Side-chain swaps in a nanobody against a fungal thioredoxin domain-containing protein

The target is a thioredoxin domain-containing protein from Agaricomycetes, possibly a single domain of it, with the sequence: MLGPVCVGSDLPIKVPVKEEAPDQEFKFETLTGKNVIIGVPGAFTGTCTRQIPGYVELYEKFKEKGVKDIYVVAVNDVFVMKAWKDSFGPNAAPLRFIADDKGAFTGALGLLFDASARLGSPRSKRHVLITQDTTVEQVIVEQVASELTVTAADKVLAFV

The starting nanobody, numbered sequentially along its chain, is: QVQLVETGGGSVQAGDSLTLSCAASERTDNILIVGWYRQVPGKEREPVAALAMLTGTTNYADSVEGRFTISRDNAKNTMYLRMSSLKPEDTAVYYCAALVLLSGDDARLYWGQGTQVTVSS

This is the structural model for those sequences.
């Protein structure tokens, strides 16, 4: 991929990420149906932590609109992502929290930004992808990574 | 800094009820979620119940739904977990936790010390 992801792009389906435990690798290569992929600058940051409860509370509404899975992806290790998921309570269980621990998945999308001063490394811009199978059909990116506007759950629900 | 103190644990028989309390040390306007977690020795801590402070929405793990109720008393800055129809499988250390939004775009999860609940068959 030569530059940022756009409508019609394929996901970087062969880039491994982690879910739940460091020995549980995951790849998007078998993704089917309509999916929502939420990229965030970092677990346990204030704006990211404000964003996720809406997706937990509206989860059934997303399912009613045909969404198969909702993924939350951050450039963090899997231990932090698991702890962050659990911090939202039991209703977060159906959401898939994904550690892009090397930043390779987000980097392949062209959605990294230099967060070194605050977060110590490149991190994901705040974004949402809506996919059909492995094809990106909507790209929603915050102009300012620390703001929660177009990527809020109720706004995204209108696009699915 | 928020300090959380759990009370109300103890030993009971299967079918009994027990209420846990979680008192916060000081007023905190920035609490996003308060929850109860439990841990069986040798296993990871798991979420049991949560209360979203902004909406009042409660949610529960499938294993406890219909039996456990989370509630709050704003005047006392205290959260409760009423546990009814207790089963031996509910035996665990129970922790109160609060997900708090801090200044500088930071969030933090604060934990209590834990209280033991033992349910005998």

None of these binders has been made or assayed, and all structures and binding effects are computed predictions.

Carrying I33V in CDR1, the binder is predicted to attach to the target far less firmly. In the starting design, I33 rests against the aromatic ring of target F88. Valine keeps the branched, nonpolar character but is one carbon shorter, and the mutant cannot be placed on the target with confidence. The contact may depend on the full reach of isoleucine, although without a reliable complex this is only an inference.

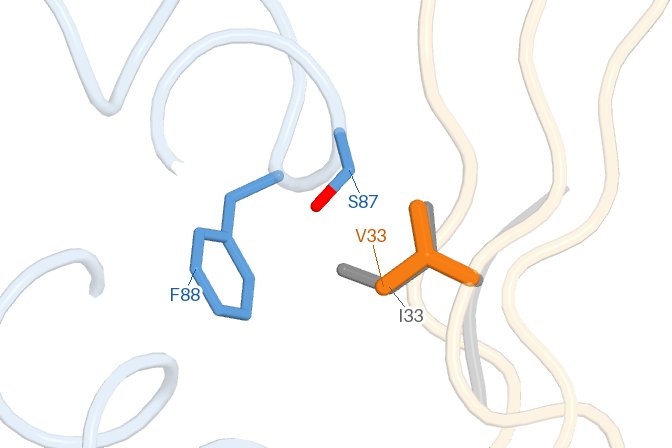
The I33V swap beside target S87 and F88, with the old side chain in gray, the new one in orange and target residues in blue. Each close-up shows one of several predicted models, with close polar atoms joined by dashes; a bond that most other predictions lack is treated as absent in the text.

Applied to the starting binder, N59I in CDR2 is predicted to be highly detrimental to binding. N59 lies against target N91 and forms a hydrogen bond to its backbone. Isoleucine is similar in size but has no polar group to make that bond, and no dependable binding mode emerges. This edge of the site seems to call for a hydrogen-bonding partner.

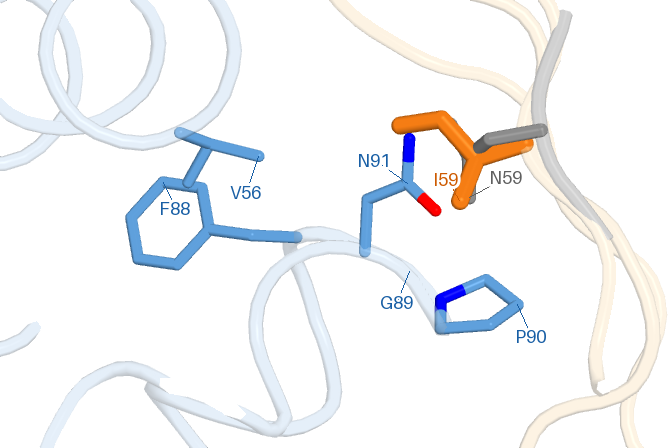
N59I laid onto the earlier design's pose, with target V56, F88, G89, P90 and N91.

Benchmarked against the running best, still the starting design, the CDR3 mutant L99F ranks far lower for predicted binding. L99 nestles among target F44, T49, S87 and F88, bridging separate stretches of the target chain. Phenylalanine is also hydrophobic, but its larger, rigid ring may not fit a space that leucine already fills. The position of the mutant on the target is left uncertain.

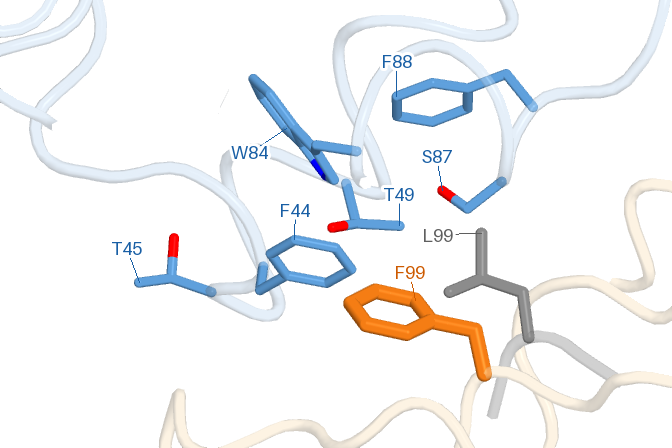
L99F among target F44, T45, T49, W84, S87 and F88.

With N59F in CDR2 and D105G in CDR3, the binder is expected to hold the target much more weakly. Phenylalanine cannot reproduce the hydrogen bond from N59 to the target N91 backbone. D105 is enmeshed in hydrogen bonds with target G46, T47 and R118, and glycine removes its carboxylate while making the loop more flexible. No credible complex is obtained, and either swap could be responsible.

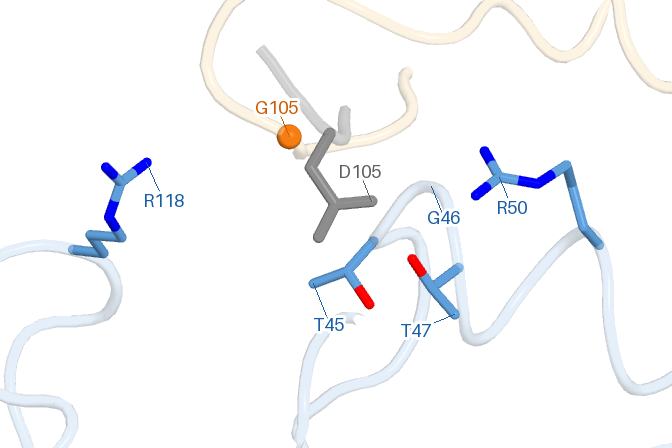
D105G with target T45, G46, T47, R50 and R118.

Together, T55S in CDR2 and L101I in CDR3 are predicted to be beneficial for binding. S55 keeps the hydrogen bond that T55 makes to target E57, so the threonine methyl group appears dispensable. I101 retains the contacts of leucine with target T49 and R50 and adds G46, perhaps because branching nearer the backbone suits this helical surface. Elsewhere, framework Y37 of the binder stops packing against target D86. Neither swap can be credited alone, and both are carried forward in the new running best.

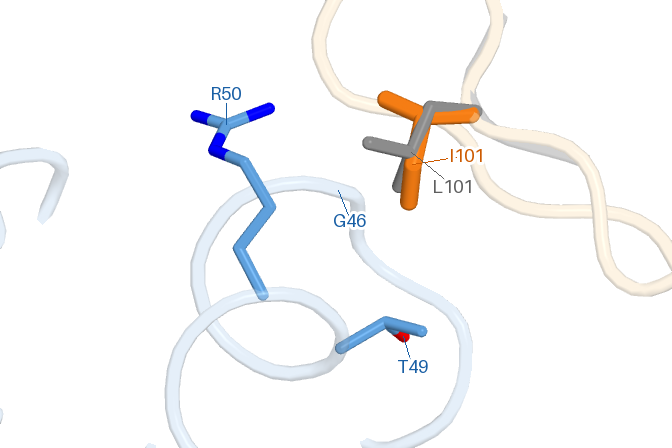
L101I against target G46, T49 and R50.

Set against this running best, the mutant with I101H and D105S, both in CDR3, ranks far lower for predicted binding. Histidine puts a polar ring where I101 lies against target G46, T49 and R50. Serine is shorter than D105 and uncharged, so it is probably a poorer partner for target G46 and T47. The mutant settles into no trustworthy pose, and the two effects cannot be separated.

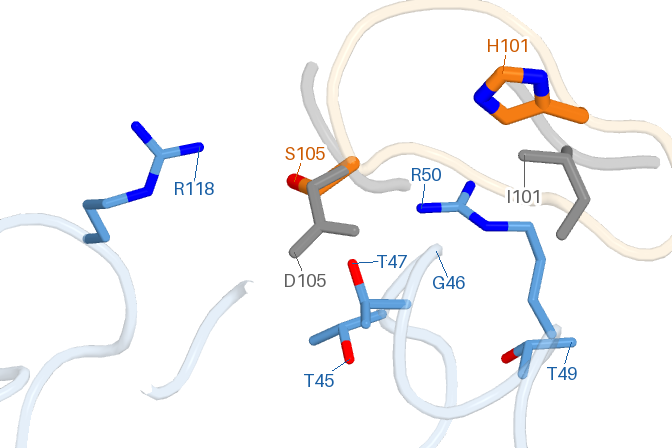
D105S and I101H laid onto the earlier design's pose, with target T45, G46, T47, T49, R50 and R118.

Carrying G104D and A107Y in CDR3, the binder is predicted to grip the target far less firmly. In the running best, G104 only grazes target R118, whereas A107 sits close against target F44 and T49 and makes a backbone-to-backbone hydrogen bond with F44. Such an approach probably leaves little room for tyrosine, though aspartate at 104 could also restrict the shape of the loop. There is no reliable complex from which to decide.

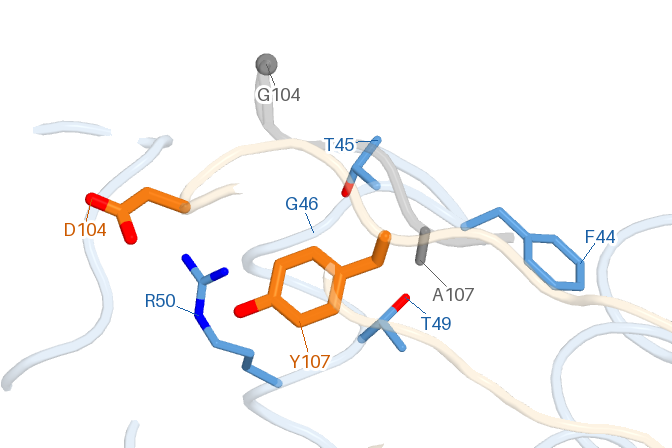
A107Y and G104D laid onto the earlier design's pose, with target F44, T45, G46, T49 and R50.

Applied to the running best, D106Y and A107Y are predicted to be strongly detrimental to binding. D106 makes only glancing contact with target F44 and G46, and the swaps place two bulky rings side by side where CDR3 runs along the target backbone. Again the binder cannot be positioned with confidence. A107Y is common to this mutant and the previous one, which makes crowding at 107 a plausible cause without isolating it.

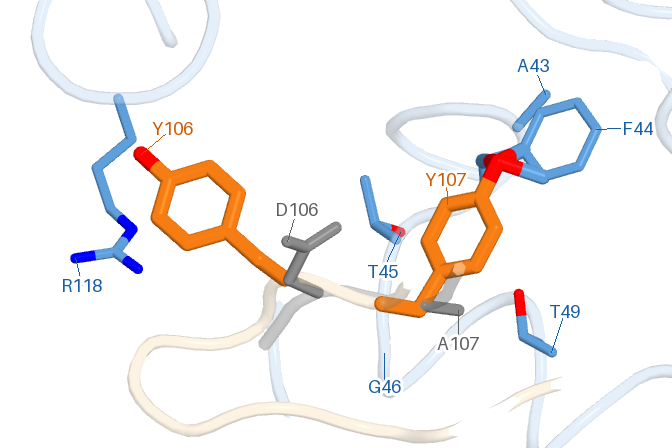
A107Y and D106Y near target A43, F44, T45, G46, T49 and R118.

Benchmarked against the running best, the mutant with G104D and D106V ranks higher for predicted binding. D104 forms a salt bridge with target R50, and its backbone hydrogen-bonds with target G46 and T47. Its neighbour D105 gives up its contacts with G46 and gains a salt bridge with target R118, while V106 only brushes target F44, T45 and G46. The loop thus appears to rearrange so that each aspartate meets its own arginine. The contacts point to D104, but removing the charge at 106 may also help. Aspartate at 104 is evidently acceptable in this setting, which adds to the suspicion that A107Y causes the earlier losses. Both swaps join the running best.

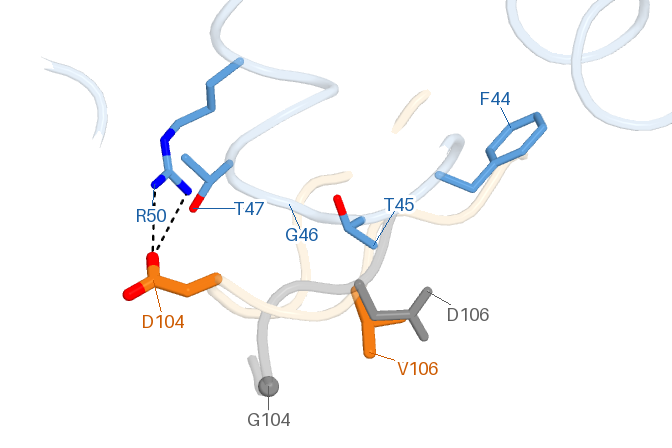
G104D and D106V, with the old binder laid onto the new pose, beside target F44, T45, G46, T47 and R50.

With L32P in CDR1 and D104S in CDR3, the binder is expected to attach much less firmly. L32 covers target T49 and P53, whereas proline loses T49 and scarcely reaches P53. S104 preserves the backbone-to-backbone bonds with target G46 and T47, but loses the bond from its backbone to the T47 side chain and the salt bridge with R50. Hydrophobic packing and charge pairing are given up together, and both may contribute.

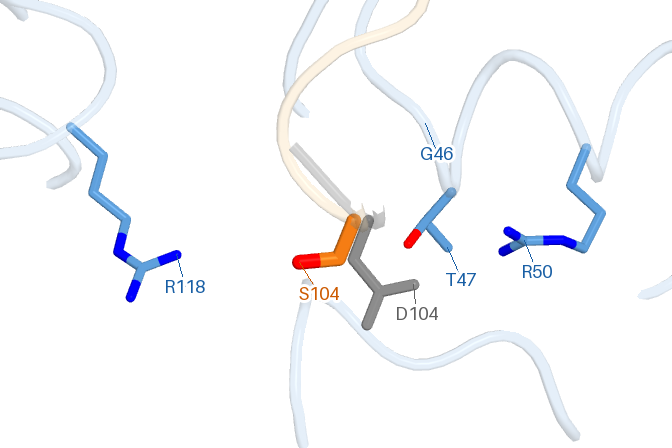
D104S with target G46, T47, R50 and R118.

The combination of A50T in CDR2 and D105N in CDR3 is predicted to be very detrimental to binding. A50 is in marginal contact with target F88, G89 and P90, and threonine presses more closely on G89 and P90. N105 still hydrogen-bonds to target R118, but a neutral amide cannot form the salt bridge of aspartate. The lost charge is a reasonable explanation, although the closer contact at 50 could also be a source of strain.

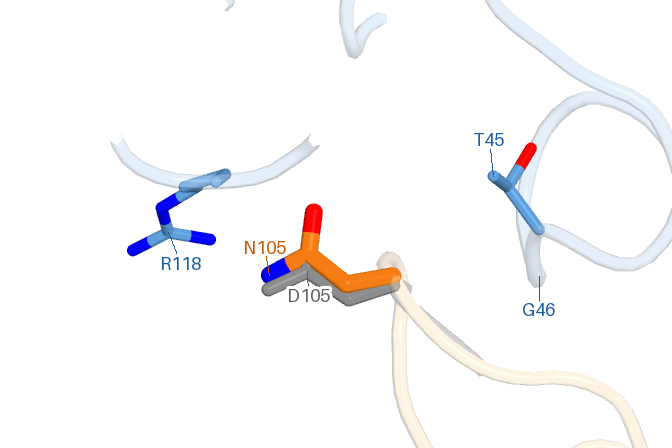
D105N with target T45, G46 and R118.

Compared with the running best, the CDR3 mutant L109I ranks about equally for predicted binding. Both isomers lie against target S87, which suggests that this contact is fairly indifferent to where the side chain branches. The running best keeps L109.

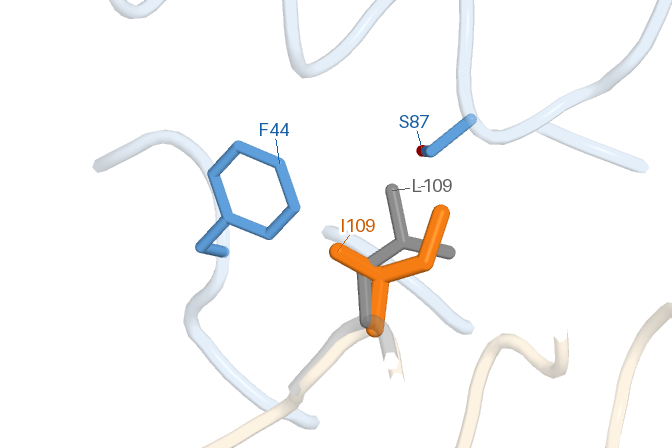
L109I beside target F44 and S87.

Carrying A52Y in CDR2, the binder is predicted to attach to the target more firmly. Alanine hardly reaches target E57. Tyrosine extends across target P53, V56, E57 and F88 and forms a hydrogen bond to the F88 backbone. The gain belongs to this single swap, and it probably arises because the ring covers a largely nonpolar patch that alanine leaves open while the hydroxyl finds a polar partner. Y52 is carried into the running best.

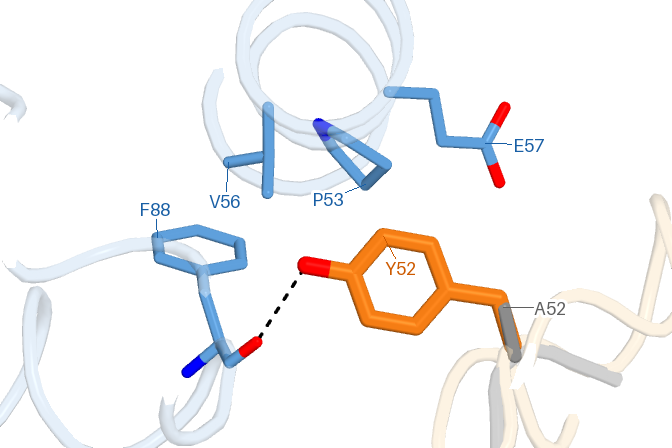
A52Y against target P53, V56, E57 and F88.

Applied to this binder, N59S in CDR2 and A107N in CDR3 are predicted to be severely detrimental to binding. S59 still touches target P90 and N91 but loses the hydrogen bond to the N91 backbone, so polarity alone seems insufficient without the length of asparagine. N107 stays against target F44 and T49, but exchanges the backbone-to-backbone bond with F44 for a bond to the T45 backbone. Binder L99 also loses contact with target S87, which suggests a small displacement of CDR3. These changes agree with the earlier mutants at both positions, though neither swap is tested alone.

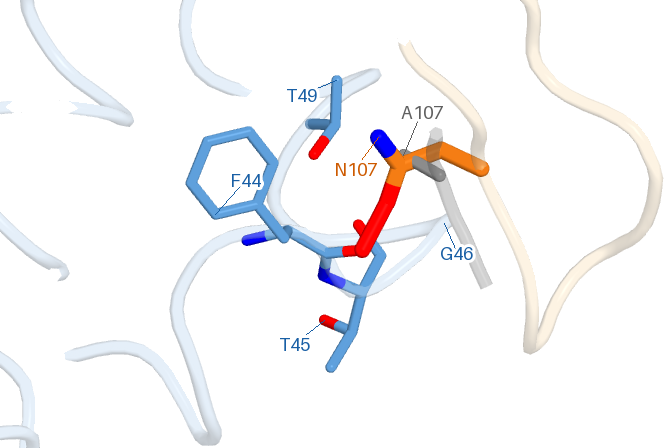
A107N with target F44, T45, G46 and T49.

Measured in the model against the running best, the mutant with Y52R in CDR2 and D104N in CDR3 ranks far lower for predicted binding. R52 gains a salt bridge with target E57 and keeps contact with P53, but loses the packing on V56 and F88 and the hydrogen bond to the F88 backbone. N104 retains the backbone bonds to target G46 and T47 but cannot pair its charge with R50 as aspartate does. The new salt bridge apparently does not compensate for these losses, whose separate shares are unknown.

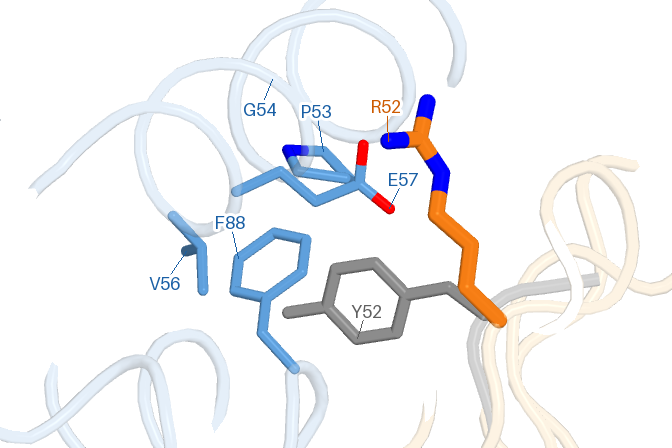
Y52R with target P53, G54, V56, E57 and F88.

The best design overall is therefore the A52Y mutant, which also carries T55S, L101I, G104D and D106V. Its predicted binding is far better than that of the starting design, and its interface is modelled with confidence. Its sequence is: QVQLVETGGGSVQAGDSLTLSCAASERTDNILIVGWYRQVPGKEREPVAALYMLSGTTNYADSVEGRFTISRDNAKNTMYLRMSSLKPEDTAVYYCAALVILSDDVARLYWGQGTQVTVSS

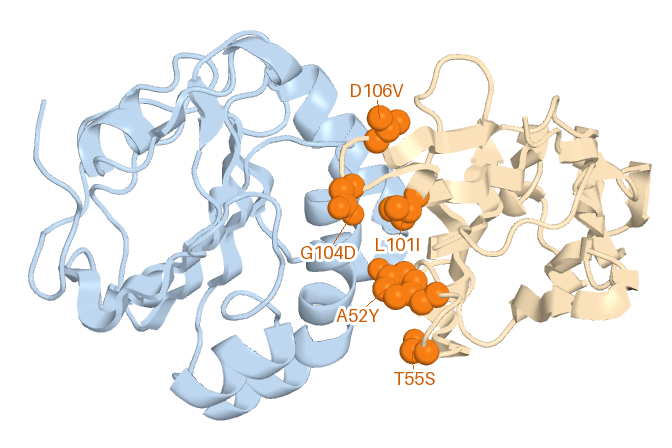
The whole final complex, with the target in pale blue, the binder in pale orange and side chains that differ from the start as orange spheres.

Against this target, the predictions favor a closely fitted hydrophobic core. Binder I33 meets target F88, L99 sits among F44, T49, S87 and F88, and L32 and I101 flank T49. Shortening the side chain at 33 or enlarging the one at 99 is strongly disfavored, whereas 109 accepts leucine or isoleucine. Added bulk is rewarded at binder position 52, where tyrosine covers target P53, V56 and F88 and bonds to the F88 backbone.

Around that core, the predictions favor binder aspartates at 104 and 105, facing target R50 and R118, and a small alanine at 107 that lets the backbone bond with target F44. They also favor asparagine at 59 for the target N91 backbone and a small hydroxyl side chain at 55 for target E57, while framework Y37 and P47 support the interface at target D86, G89 and P90. On the less certain evidence of paired swaps, a designer should avoid neutralizing either aspartate, enlarging residue 107, placing proline at 32 or histidine at 101, and trading the tyrosine at 52 for a charge pair.